An arginine on a β-strand, flanked by a hydrophobic leucine–alanine pair on one side and a histidine on the other, would be a familiar sort of landmark on many proteins; here the landmark is an arginine wedged between a leucine and a histidine. The target is small ribosomal subunit protein bS6 from unclassified Candidatus Melainabacteria, and the binder is an 82-residue miniprotein. All structures and effects described here come from computation, not from experiment.

Target sequence: MQKAPVKNLYEALIIIKPNLSDDDIEKNISQVESAIKNYGGNIVRIEEPVRRKFTHKIKSFKEGYYISFLFNAPPESPNTLKRTLIISDDVLRHVVLRREN

Starting binder: SDKAQIAHLFKLANLILKQNLKHEKEIKKIAKQFGFEVVEENGVPKITFSKKVKFKSDEEAINALIQFILYIGEKFGGMPNQ

Modelled complex:
Amino acid sequence: MQKAPVKNLYEALIIIKPNLSDDDIEKNISQVESAIKNYGGNIVRIEEPVRRKFTHKIKSFKEGYYISFLFNAPPESPNTLKRTLIISDDVLRHVVLRREN
Amino acid sequence: SDKAQIAHLFKLANLILKQNLKHEKEIKKIAKQFGFEVVEENGVPKITFSKKVKFKSDEEAINALIQFILYIGEKFGGMPNQ
Repeated sequence: MQKAPVKNLYEALIIIKPNLSDDDIEKNISQVESAIKNYGGNIVRIEEPVRRKFTHKIKSFKEGYYISFLFNAPPESPNTLKRTLIISDDVLRHVVLRREN
Repeated sequence: SDKAQIAHLFKLANLILKQNLKHEKEIKKIAKQFGFEVVEENGVPKITFSKKVKFKSDEEAINALIQFILYIGEKFGGMPNQ
């Protein structure tokens, strides 16, 4: 049987600065989406941004926008995505998790 | 709904624990600081609400869960390292 390239299901939760315009929020979403697609992934779902308070401040902010990306991607994609997120000035925190299996 | 999101967030927290069982004792200590506990269910450690902490609302529980997930995800990594 012909074997397809391995792709896993991942979820990325990112938190971005609260003092961004709607256009800047959309730019951040598009950049993450493009990064996922550029490394061979496909988007399953992107949740609407939700503004939430923190229990502990993050880089002096008391709140931020939480955005969840559900996607399929090759196993190397999470590390590449993390590098993109680390250098983004707008992204306060992130975590990339393997879902299912 | 807030209840569905709480369930989803516990699923994420437990994925991090499952992927980082060598750090279970430290994750257990951190969980208490955020209002959660690690208990055993059928010999498997699981993160759940602490019996000693009562959140004022589902929104506060959600916020604490997100911060806990971000903390342990950053500290121990959500993905296996090479």

At the outset, binder helix 1 lies against target E11, L97 and R99, while helix 3 runs from target R52 and F54 to R93. Every replacement is made in the binder, and each variant is compared with the parent, the best design up to that point.

Benchmarked against the parent, the Y71→W, E74→Y variant ranks lower for predicted binding. No reliable pose emerges. In the parent, Y71 grazes target R93 and E74 forms a salt bridge with it. Losing that charge pair is a plausible cause, though the two helix 3 replacements cannot be separated.

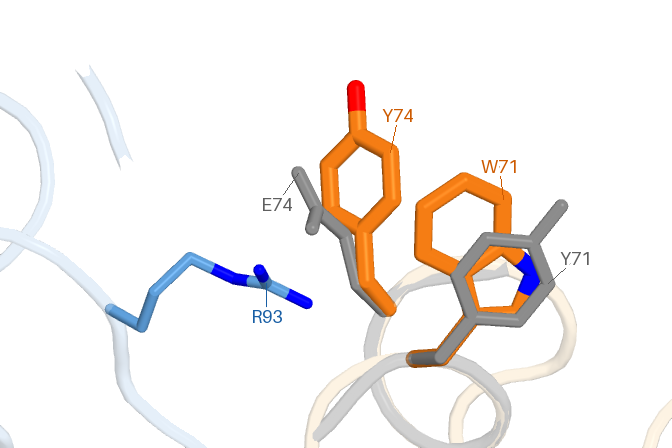
E74→Y and Y71→W near target R93, with the variant laid onto the parent's pose, old side chains gray, new ones orange and target residues blue. Dashes in these pictures mark polar contacts in a single prediction; the text follows the consensus of the predictions, so the two can differ.

For predicted binding to the target, Q67→M is beneficial. The helix 3 glutamine rests on target F54 and hydrogen-bonds to Y66. Methionine gives up the bond, keeps F54 and reaches I58, while binder L70 adds target V95. Flexible, nonpolar bulk seems to suit this patch better than an amide. This variant becomes the parent.

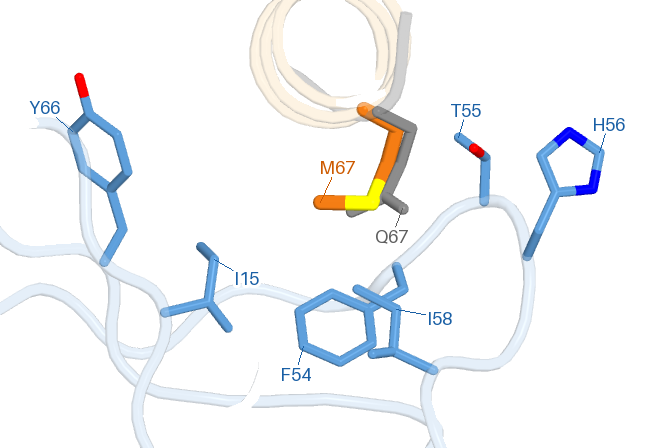
Q67→M among target I15, F54, T55, H56, I58 and Y66.

Annotation for E60→D with Y71→D: probably a better binder, by prediction. Position 60 in helix 3 has no lasting target contact either way. D71 turns a glancing touch on target R93 into a salt bridge, joining binder E74 there. That second acid is the likelier explanation, although it is not tested alone. Both replacements carry forward.

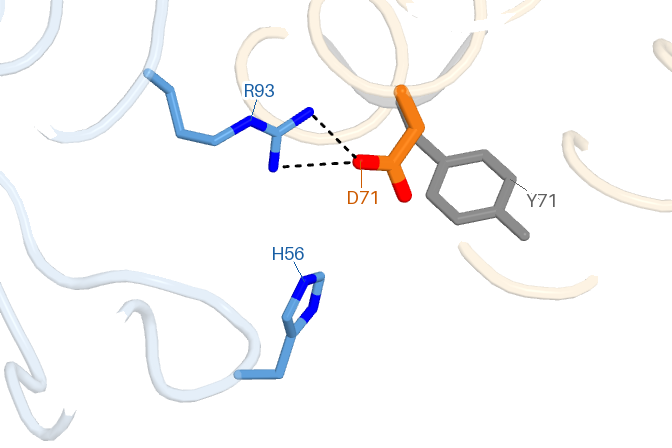
Y71→D with target H56 and R93.

L12→W and I62→K in the binder: likely a far poorer binder than the parent, as modelled. In helix 1, tryptophan keeps the leucine's contacts with target E11, L13 and L97 and adds V95. In helix 3, lysine puts a positive charge beside target R52, where isoleucine had nestled. Binder E59 gains a salt bridge to R52, but repulsion, crowding by the indole, or both may outweigh it. The parent stands.

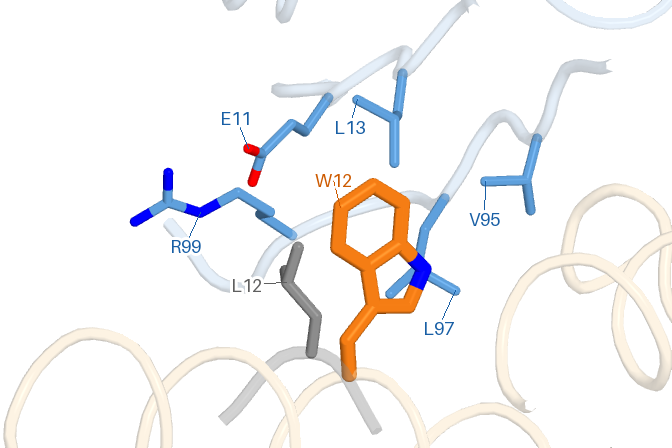
L12→W among target E11, L13, V95, L97 and R99.

Set against the parent, the G78→A variant ranks about equally for predicted binding. The loop glycine only brushes target K82, whereas alanine sits against L97. Binder N63 also gains a hydrogen bond to target R52, and binder M79 meets R98. The added contacts bring no clear advantage, and the replacement is not kept.

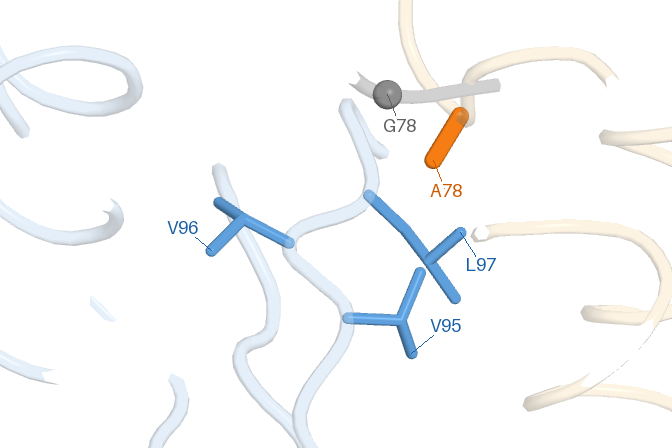
G78→A beside target V95, V96 and L97, with the old binder laid onto the new pose.

For computed binding, F10→L is inconsequential. Neither side chain at this helix 1 position engages the target steadily, which fits the result. F10 stays.

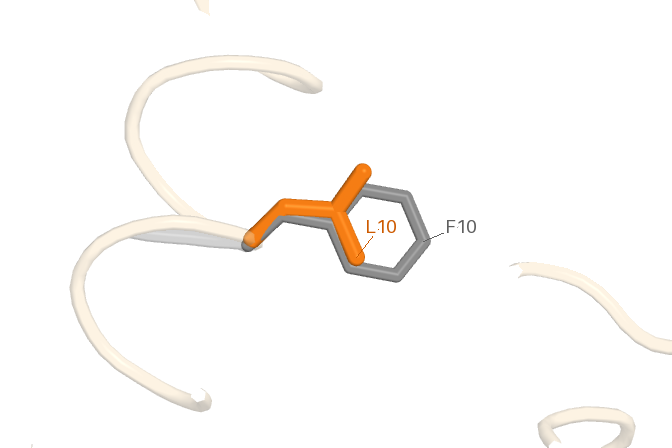
F10→L, with no target residue near enough to draw.

Annotation for N63→F with G73→I: probably a much worse binder, by prediction. The model finds no dependable pose. Phenylalanine cannot make the hydrogen bond from N63 to the backbone of target K53, and isoleucine adds bulk where G73 skims target V95. Either could unseat helix 3, and both are dropped.

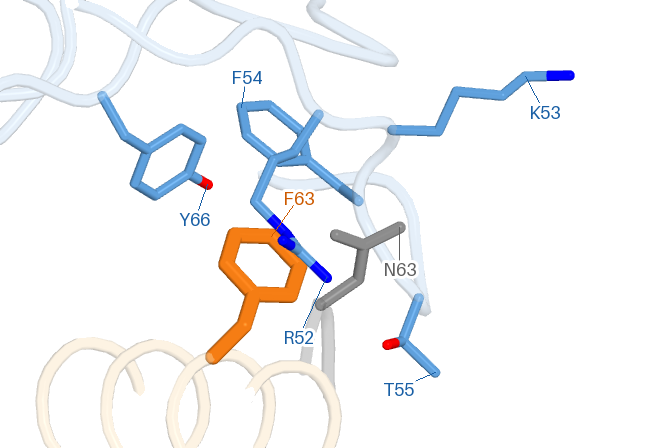
N63→F near target R52, K53, F54, T55 and Y66.

L70→E and G77→D in the binder: expected to bind far more poorly than the parent. The complex has no trustworthy pose. L70, in helix 3, fits among target I15, R93, H94 and V95, with a backbone hydrogen bond to R93, while loop residue G77 has no steady partner. Placing a charge in that partly hydrophobic pocket is probably costly, though losing the glycine may matter too.

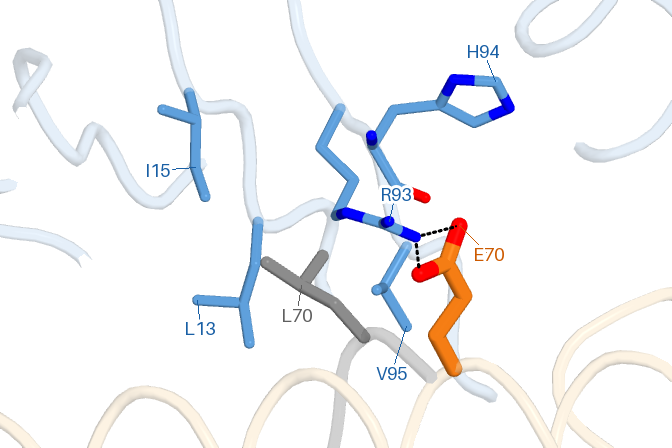
L70→E among target L13, I15, R93, H94 and V95.

Compared with the parent, the Q33→E variant ranks level for predicted binding. Neither amide nor acid holds a target contact from this helix 2 position, and the parent is unchanged.

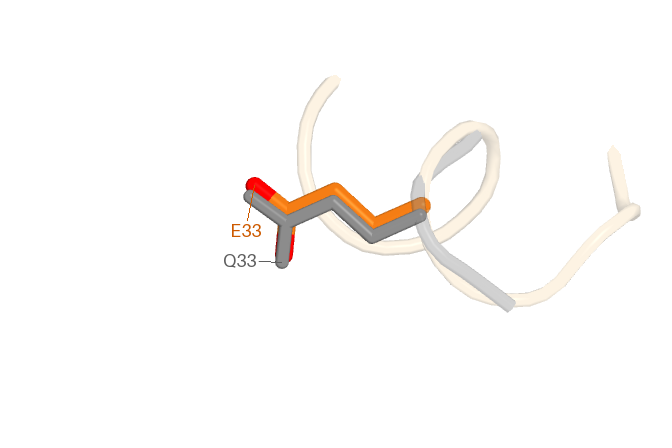
Q33→E, with no target residue close enough to show.

For modelled binding, M79→L makes little difference. The loop methionine leans on target K82, while leucine settles against Y10, P78 and R98. Binder M67 meanwhile loses target T55. The exchanges may roughly cancel, and the variant is set aside.

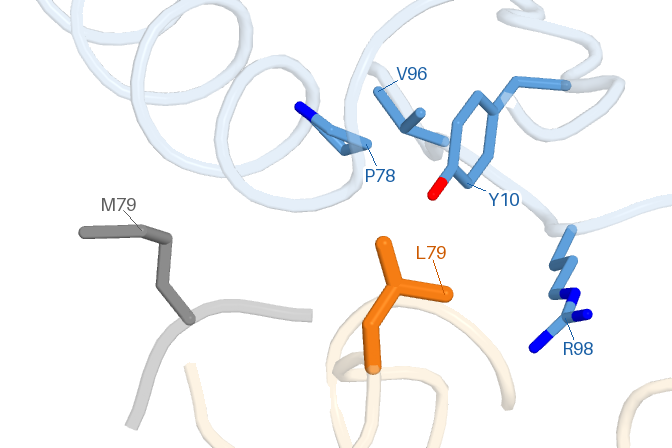
M79→L with target Y10, P78, V96 and R98, the old binder laid onto the new pose.

Annotation for L12→M: probably a worse binder, by prediction. Methionine retains target E11 and L97 but loses L13, and new contacts from binder M79 to target V96, L97 and R98 do not compensate. Leucine's branched shape appears to fit this spot better, so L12 remains.

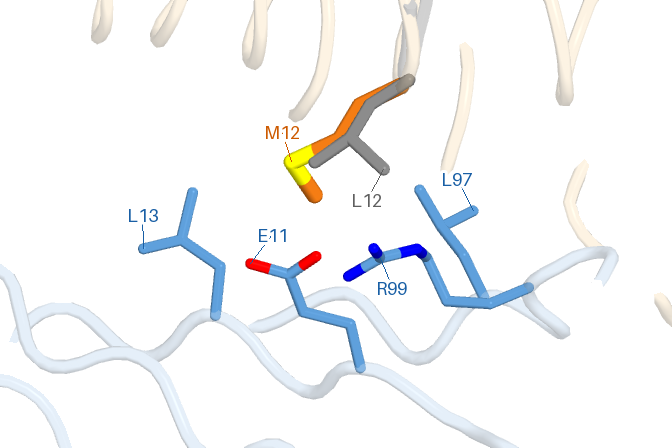
L12→M beside target E11, L13, L97 and R99.

Q33→E, V44→E, G78→A and M79→L in the binder: likely a better binder than the parent, as computed. Positions 33 and 44, the latter on a strand, make no steady target contact before or after. The loop trades target K82 for a broader surface, with A78 on L97 and L79 on Y10, P78, V96 and L97. Binder N63 gains its hydrogen bond to target R52. Three of these replacements are neutral singly, so they may cooperate, or V44→E may contribute indirectly. All four enter the parent.

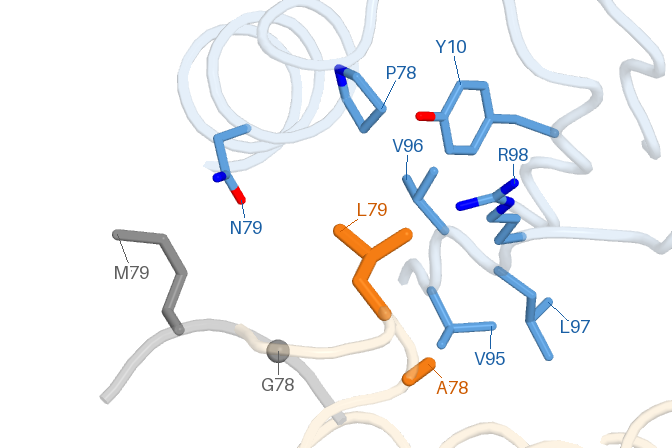
M79→L and G78→A along target Y10, P78, N79 and V95 to R98, with the old binder laid onto the new pose.

Benchmarked against the parent, the I69→M variant ranks far lower for predicted binding. The helix 3 isoleucine lightly touches target L13 and V95, whereas methionine presses on L13. Binder M67 regains target T55, and binder N63 loses its bond to R52. These small shifts do not explain so large a drop. I69 is retained.

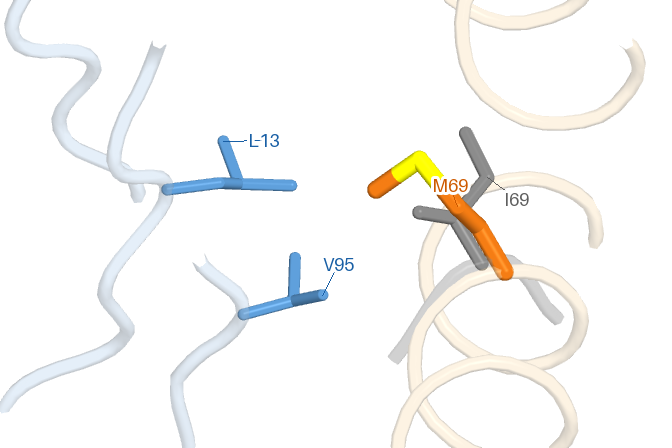
I69→M next to target L13 and V95.

For predicted binding to the target, Q19→Y is beneficial. The helix 1 glutamine hardly reaches target R98, but tyrosine lies against it and hydrogen-bonds to its backbone. Binder A78 gains a backbone-to-backbone bond with R98 too, although binder L70 loses its bond to target R93 and L79 leaves V96. A ring with a polar tip plausibly helps secure this strand edge. Y19 carries forward.

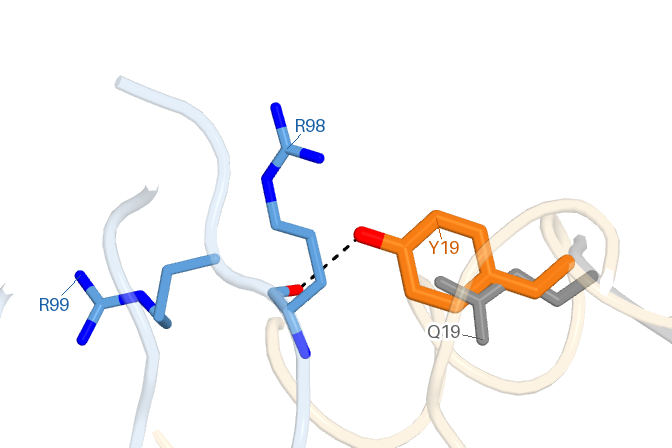
Q19→Y beside target R98 and R99.

Annotation for Q5→V, L9→M, E33→A and A78→V: probably a much worse binder, by prediction. In helix 1, V5 cannot keep the hydrogen bond to target R52, and M9 loses a faint touch on Y66. In this parent, E33 has a salt bridge to target K59 and a backbone bond to H56, and both vanish with alanine. V78 adds target V95 and V96, but binder F34 leaves H56 and binder N63 leaves R52. The lost polar contacts may be responsible, though no replacement is isolated. None is kept.

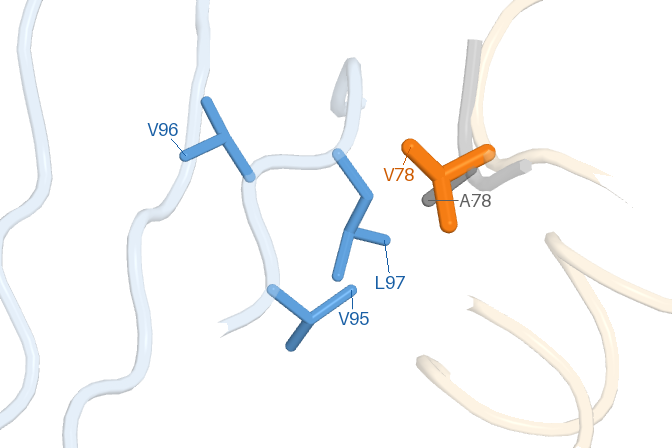
A78→V against target V95, V96 and L97.

N63→L in the binder: expected to bind more poorly than the parent. Asparagine lies against target R52 and hydrogen-bonds to it and to the K53 backbone, while leucine only rests on F54. Binder Q5, F34 and I66 also lose their contacts with target R52, H56 and F54, respectively. Together with the variant containing N63→F, this suggests that the position needs a polar side chain.

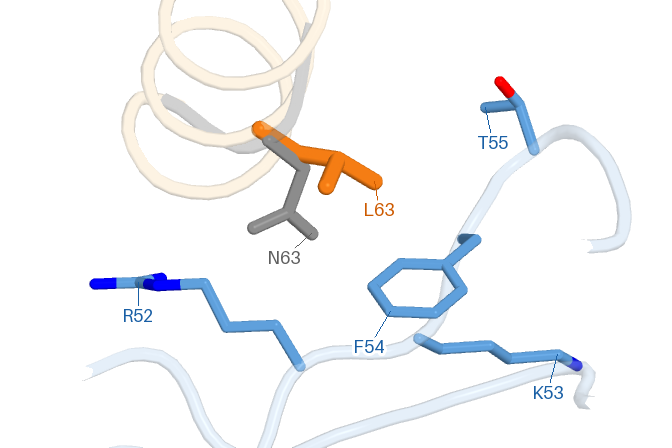
N63→L among target R52, K53, F54 and T55.

The best design carries Q19→Y, Q33→E, V44→E, E60→D, Q67→M, Y71→D, G78→A and M79→L. It is predicted to bind far better than the starting design, with a confidently modelled interface.

Final binder: SDKAQIAHLFKLANLILKYNLKHEKEIKKIAKEFGFEVVEENGEPKITFSKKVKFKSDEDAINALIMFILDIGEKFGALPNQ

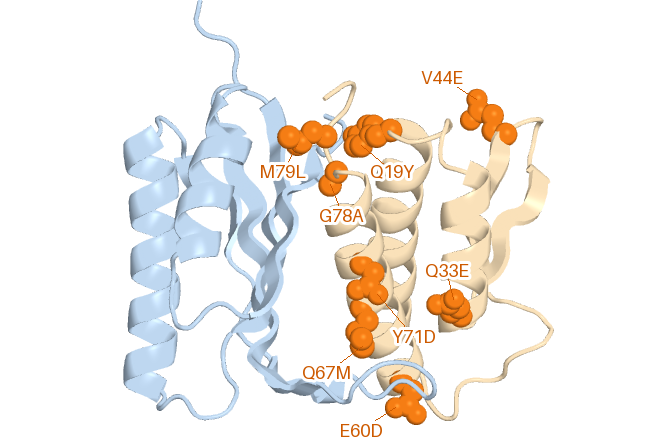
The final complex, with the target pale blue, the binder pale orange and side chains that differ from the start as orange spheres.

The predictions favor a nonpolar center bordered by well-matched polar groups. In the center, binder L12 covers target L13 and L97, M67 meets target F54, and L70 sits between target I15 and V95. Around it, the favored designs offer acids at 71 and 74 to target R93, an acid at 33 to K59, and amides at 5 and 63 to R52. Target R98 suits a tyrosine at binder position 19, with the A78–L79 loop alongside, although that loop improves the prediction only as part of a combined change.

The predictions disfavor methionine at binder positions 12 and 69 and leucine at 63. On the less direct evidence of combined replacements, they also argue against a charge at 70, a positive charge beside target R52, and aromatics in place of the acids facing R93. Extra contacts alone do not ensure better predicted binding.